Point mutations in a minibinder against an Fe/B12 periplasmic-binding protein

The target is an Fe/B12 periplasmic-binding domain-containing protein from a marine sediment metagenome.

Target sequence: MEKRIEAVLSETSSLVENNRPRVLYVVWYKPLWTAGSGTFIDELIQKAGGINIAGDIAGWPQINLETVIEKNPQVIIIGYSQDQPELIQAVRNESTLDQTDAFKNDQIHTIDTDIVSRTGPRIVNALEEMAKIIHPEMFGENVSD

Starting binder sequence: QSYEELPASIDPMFVNMAKSAKTKKEYEKTGKNIANFLAQVVAADEEKYDFIRKNKKEVAKEIAKLLAKKEPEDVTSRSLMKVVKKVKAQQ

Predicted structure:
């Protein structure tokens, strides 16, 4: 457990800012709600080697689309349950976000908040999933399946 | 490891979701969405996460009843965790 966390941190903890992708985590949409500083999600993003674009706002803020464009996320991660594909479609179909690096480079990902079949603690699994999404060149070769 | 518990700062999101629900079908859909979000928020607490995940349909059903009964401003982290406790007590 601790060794799996340490394995991720050994790769990510020394990354300089220019090597930390800007990340938007989507909790809900219409309106857009995200995870800010002090949240578990913000901690995961940081440990996975990213910069949370909402990291300057505490709690679970609403963020408007103009601010998202201005901060220009390189990666968008949508937290969802597998039985709710409509959130994913709503975000992918938001044409205002076409201007972001995440949309331009097709870096719109999902993370299954309902990880029931995986071994080990879900926190470690969530960190590893985020690391694979945020830094696929460092962690992508370890994707099982 | 320092993890945020279900804080009052999340309440504006729950209130906003509650305001959008007006019909029985919308209460049911919103209750399910809130249950999914609760799992995300408590993910650092494996016992709460595991309980909500395994009982998601029943938690969502009780949240839908709360939405039908309460003013949106009363749909808070505190009232939602009371729903989770109620479902747990019924086990």
């Amino acid at each position: 457990m601790e060794k799996r966390i340490e394995a991720v941190l050994s790769e990510t903890s020394s990354l300089v800012e220019n090597n930390r992708p800007r990340v938007l985590y989507v909790v809900w949409y219409k309106p857009l709600w995200t995870a800010g500083s002090g949240t578990f999600i913000d901690e995961l993003i940081q440990k996975a080697g990213g910069i949370n674009i909402a990291g300057d706002i505490a709690g679970w803020p609403q963020i408007n689309l103009e601010t998202v464009i201005e901060k220009n996320p390189q990666v968008i991660i949508i937290g969802y349950s597998q039985d709710q594909p409509e959130l994913i479609q709503a975000v992918r179909n938001e044409s205002t976000l076409d201007q972001t690096d995440a949309f331009k480079n097709d870096q719109i990902h999902t993370i299954d908040t309902d990880i029931v079949s995986r071994t080990g603690p879900r926190i470690v699994n969530a960190l590893e999933e985020m690391a694979k999404i945020i830094h696929p060149e460092m962690f992508g070769e370890n994707v099982s399946d | 490891q320092s993890y945020e518990e279900l804080p009052a700062s999340i309440d504006p999101m729950f209130v906003n979701m509650a305001k959008s629900a007006k019909t029985k079908k919308e209460y049911e859909k919103t209750g399910k969405n809130i249950a999914n979000f609760l799992a995300q928020v408590v993910a650092a607490d494996e016992e709460k996460y595991d309980f909500i995940r395994k009982n998601k349909k029943e938690v969502a059903k009780e949240i839908a009843k709360l939405l039908a009964k309460k003013e949106p401003e009363d749909v808070t982290s505190r009232s939602l965790m009371k729903v989770v406790k109620k479902v747990k007590a019924q086990q």

All structures and outcomes described here come from computational prediction rather than measurement, and real binding may differ.

Q: What does K56H, in helix 3 of the starting binder, do?

A: Predicted binding stays about the same. K56 forms a hydrogen bond with target S81 and a salt bridge with target D114, while the shorter, mostly neutral histidine finds no lasting partner. The binder shifts, and its Y3 leaves target F40 and E43. These contacts appear dispensable, and the starting sequence remains the working design.

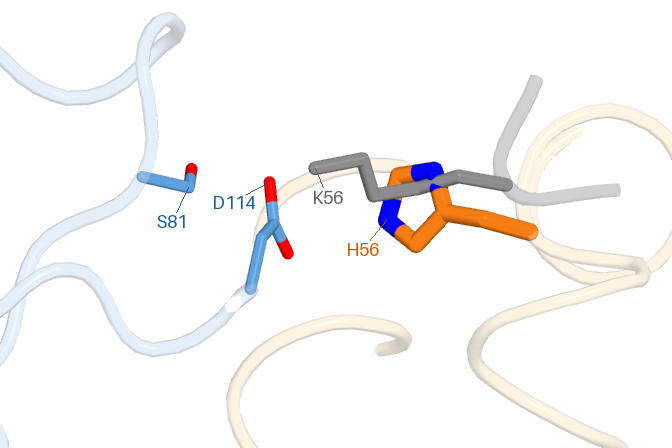
K56H with target S81 and D114, showing the old side chain in gray, the new one in orange and target residues in blue. Dashes in these pictures mark polar contacts in a single prediction; some don't hold up in repeat predictions, and the text doesn't count them.

Q: How does N36L, which puts a hydrophobic side chain on binder helix 2, fare?

A: It is computed to be neutral and is not kept. N36 lies against target Q84 and hydrogen bonds to it. Leucine cannot make that bond and rests on target S81 instead, while binder K56 loses its bond to S81. The amide at position 36 seems optional.

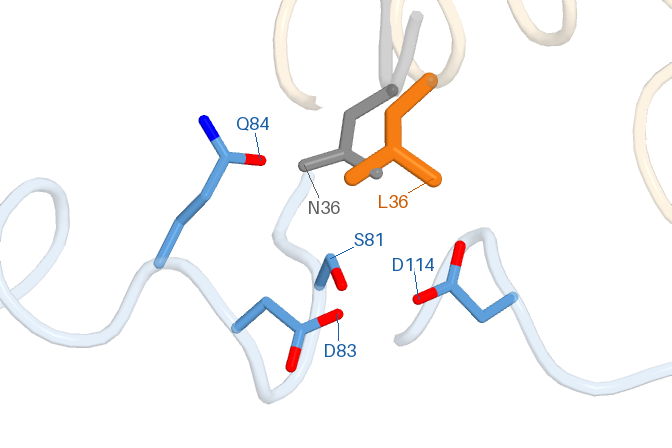
N36L beside target S81, D83, Q84 and D114.

Q: What about A44T, in the binder loop between helices 2 and 3?

A: There is no appreciable predicted gain or loss. A44 touches the ring of target F40, whereas the bulkier, more polar threonine holds no consistent contact, and the binder settles a little differently. The working design is unchanged.

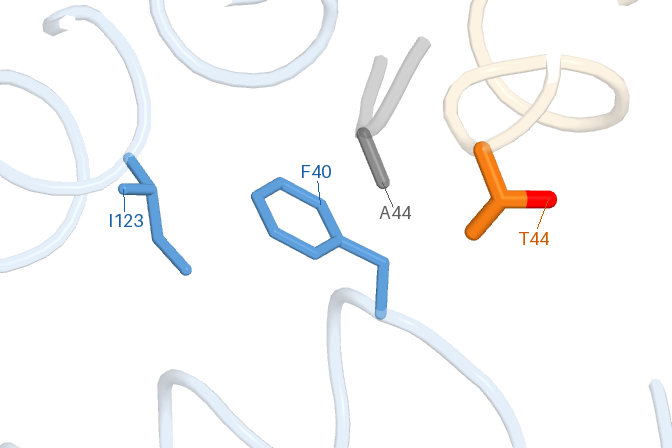
A44T near target F40 and I123.

Q: Does removing a negative charge from binder helix 3 with D50Q matter?

A: The variant is predicted to bind about as well as before. Neither side chain engages the target steadily, which probably explains the indifference, although binder R53 no longer lies against target D114. D50 stays.

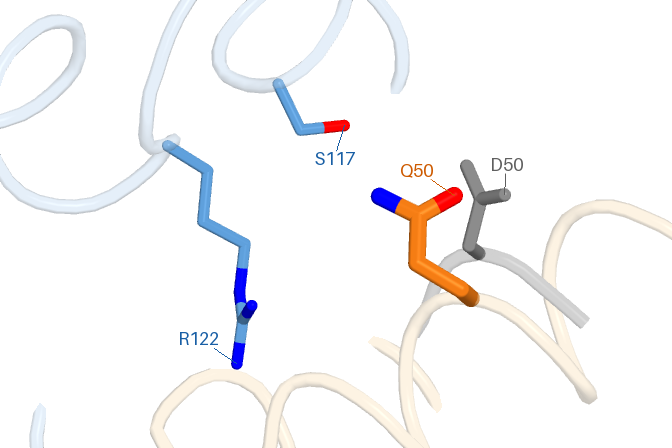
D50Q with target S117 and R122.

Q: Back at binder position 36, what follows from N36E?

A: A large predicted loss follows. Asparagine hydrogen bonds to target Q84, but with glutamate the binder cannot be placed reliably, so there are no new contacts to read. Since leucine is tolerated, losing that bond is an unlikely cause. Repulsion from the target's nearby D83 is more plausible. The mutation is dropped.

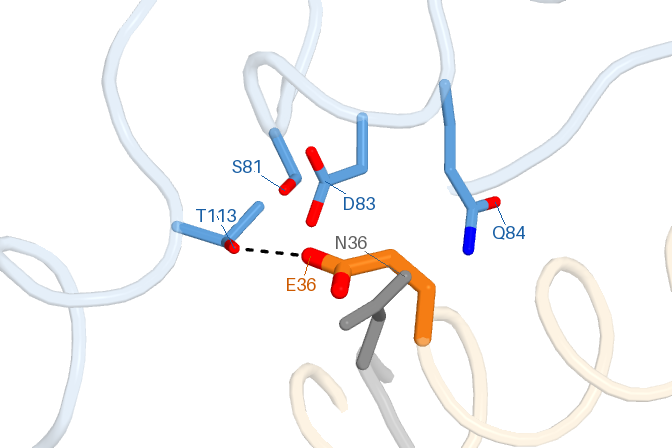
N36E with target S81, D83, Q84 and T113.

Q: What happens when Y49Q trades a ring for an amide in binder helix 3?

A: Computed binding hardly changes. Y49 hydrogen bonds to the backbone of target T113 and I115 and leans on T113 and R122, while glutamine only grazes target R118 and T119. The binder shifts and its E46 meets target T119, which may compensate. The working design keeps tyrosine.

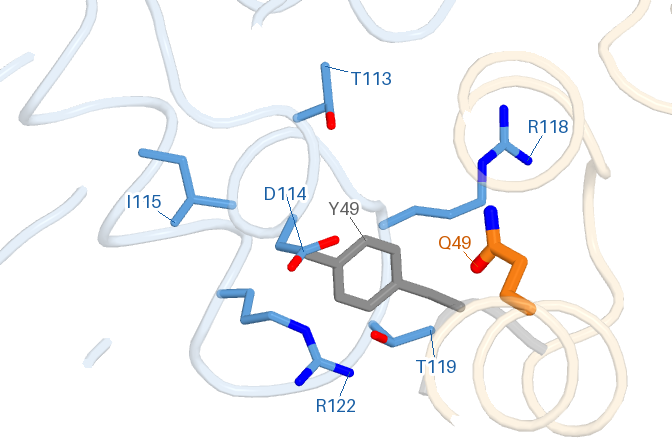
Y49Q among target T113, I115, R118, T119 and R122.

Q: How does the binder respond to F37I, in helix 2?

A: It is predicted to bind more tightly. Phenylalanine sits against target V27 and W60; isoleucine keeps V27 and contacts W28 in place of W60. A compact, branched side chain may fit this hydrophobic surface better than a flat ring, even though binder Y3 loses target F40 and E43. F37I enters the working design.

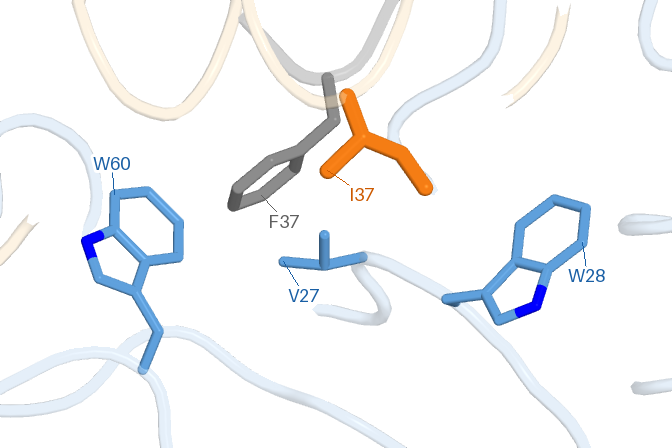
F37I beside target V27, W28 and W60.

Q: What comes of D45L, in the loop after binder helix 2?

A: The mutation is computed to be strongly unfavorable and is discarded. D45 has no stable partner on the target, yet the leucine variant yields no dependable bound arrangement. The contacts do not explain this. Aspartate often stabilizes turns and helix starts, so it may be supporting the binder's own shape.

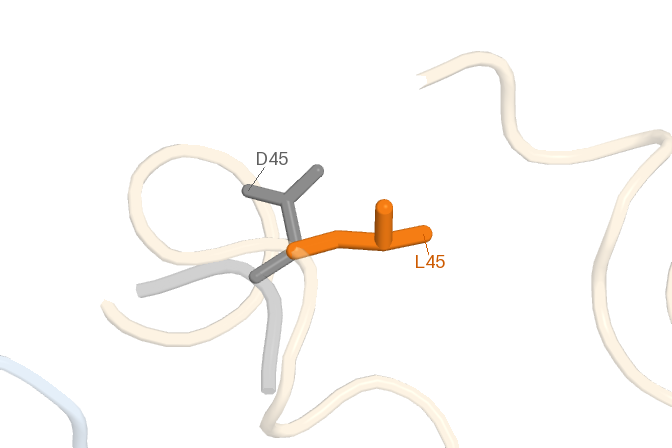
D45L in the binder, with no target residue close enough to be drawn.

Q: What does shortening a side chain in binder helix 1 with I10A do?

A: It brings a large predicted gain. Both isoleucine and alanine touch target W60, but with alanine the binder's S9 also reaches target G59, while binder M13 gives up target W28. A lone methyl group probably lets the helix sit closer to the tryptophan's loop. The working design becomes I10A/F37I.

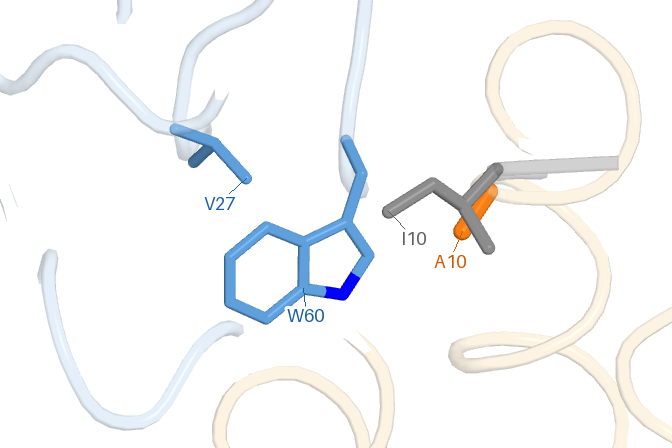
I10A next to target V27 and W60.

Q: One turn along the same helix, what is the effect of M13Q?

A: This variant is predicted to bind more weakly. Methionine lies against target V27 and W33. Glutamine stays on W33 and adds a hydrogen bond to it, but loses V27, and binder P12 and N16 come away from W33. Despite new W33 contacts from binder F14 and I37, this patch appears to prefer a nonpolar side chain. M13 is retained.

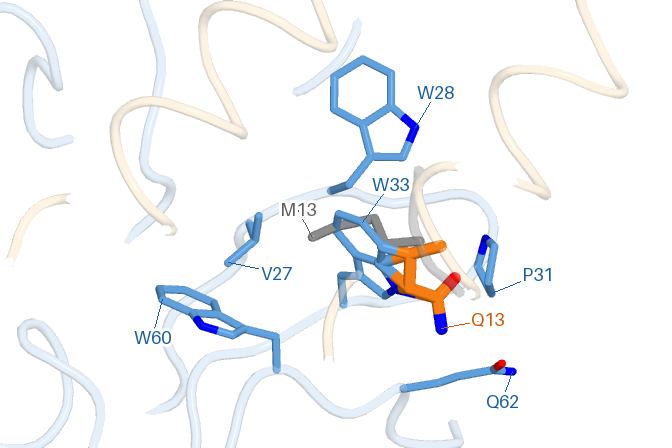
M13Q among target V27, W28, W33 and W60.

Q: Returning to binder position 49, how does Y49A compare with the working design?

A: It is computed to be favorable. Tyrosine's bond to the target T113 backbone and its contact with R122 disappear, and alanine merely brushes target S117. Elsewhere, binder M13, Q40 and A43 gain contacts with target W28, V116 and S117, respectively. Removing bulk may let the binder seat better, something the longer glutamine, tried on the starting sequence, perhaps does not allow. The working design is now I10A/F37I/Y49A.

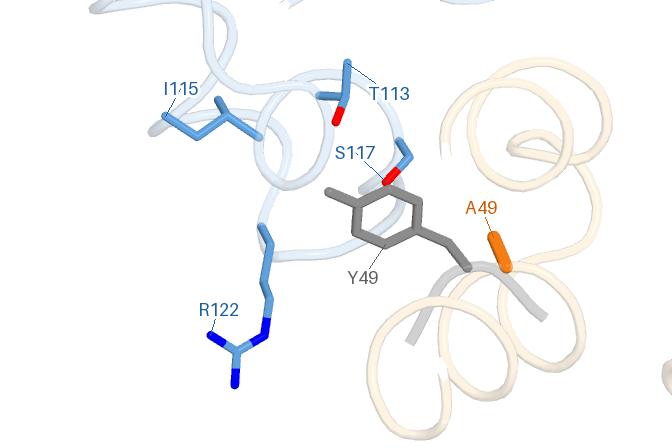
Y49A with target T113, I115, S117 and R122.

Q: What if V41E places a charge in binder helix 2?

A: The result is a large predicted loss. Glutamate touches target W60 as valine does, but binder L6 loses target G38, T39 and G59. Holding a carboxylate against a tryptophan likely strips it of water without offering an opposite charge. V41 stays.

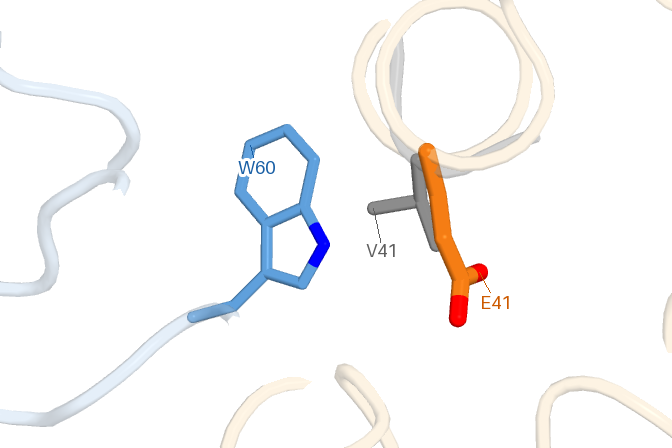
V41E beside target W60.

Q: And A43T, in the loop just beyond that helix?

A: Predicted binding is essentially level. Threonine preserves alanine's contacts with target F40 and S117 and its backbone hydrogen bond to T119. It also rests against T119, while binder M13 loses target W28, so the changes may cancel. The mutation is not carried forward.

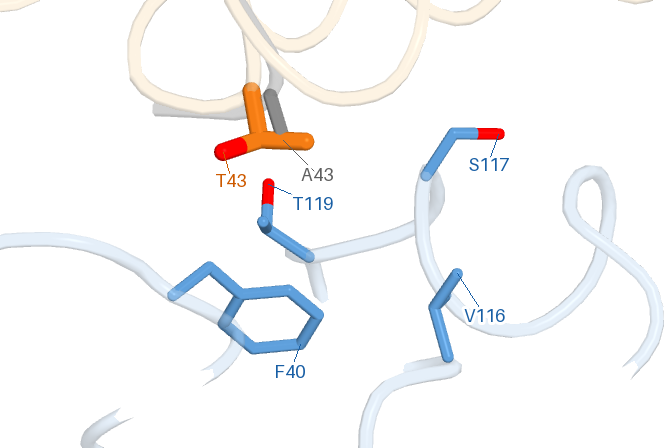
A43T with target F40, V116, S117 and T119.

Q: How does A10L, in binder helix 1, turn out?

A: The binder is predicted to bind far more weakly. Leucine still touches target W60, and binder N16 gains a hydrogen bond to the target K30 backbone, but binder L6 leaves target G38, T39 and G59. With isoleucine and leucine both well behind alanine, bulk is the likely problem. The working design keeps A10.

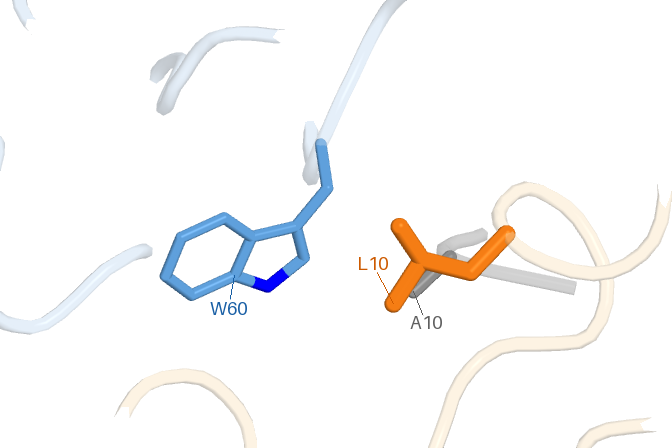
A10L against target W60.

Q: What does trimming binder L6 itself, with L6A, do?

A: The change is computed to be neutral and is not adopted. Leucine covers target G38, T39 and G59, whereas alanine only skims W60, and binder S9 picks up target G59. This suggests that lost L6 contacts alone do not account for the results with V41E and A10L.

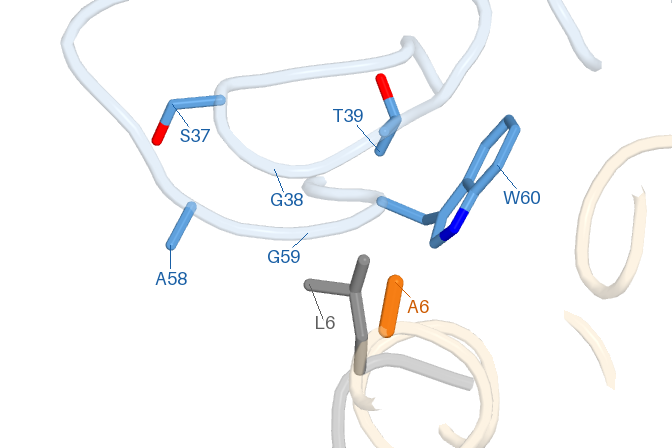
L6A near target G38, T39, G59 and W60.

Q: What about K29R, which exchanges one positive side chain for another in binder helix 2?

A: Expected binding is much the same. Lysine forms a salt bridge with target E86, while arginine keeps no regular contact. Salt bridges open to water often contribute little, which may be the case here. K29 remains.

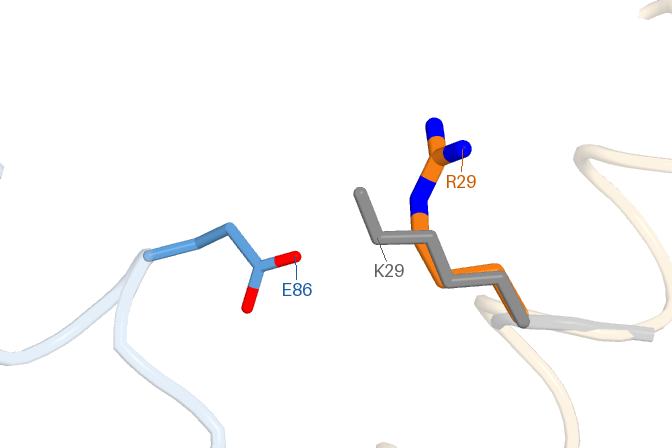
K29R with target E86.

The best design overall is I10A/F37I/Y49A, which is predicted to bind far more tightly than the start, with a confidently modelled interface.

Final binder sequence: QSYEELPASADPMFVNMAKSAKTKKEYEKTGKNIANILAQVVAADEEKADFIRKNKKEVAKEIAKLLAKKEPEDVTSRSLMKVVKKVKAQQ

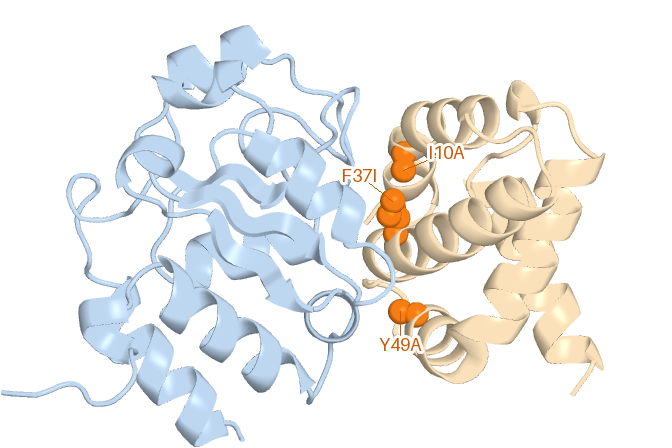
The final complex, with the target in pale blue, the binder in pale orange and the side chains of I10A/F37I/Y49A as orange spheres.

The predictions favor a binder that meets the target's V27, W28, W33 and W60 with nonpolar side chains of suitable size: a small alanine at binder position 10, a flexible methionine at 13, and branched isoleucine and valine at 37 and 41. Along the target stretch from T113 to R122, they favor alanine at binder position 49, with binder Q40, A43, E46 and R53 making the contacts. Hydrogen bonds from binder Q40 to target Y25, and from the binder A43 backbone to target T119, accompany this packing, while the salt bridges of binder K29 and K56 appear to matter little.

The changes to avoid in the binder, by these predictions, are bulk at position 10, a polar amide at 13, negative charge at 36 or 41, and leucine in place of D45, even though that aspartate has no steady hold on the target.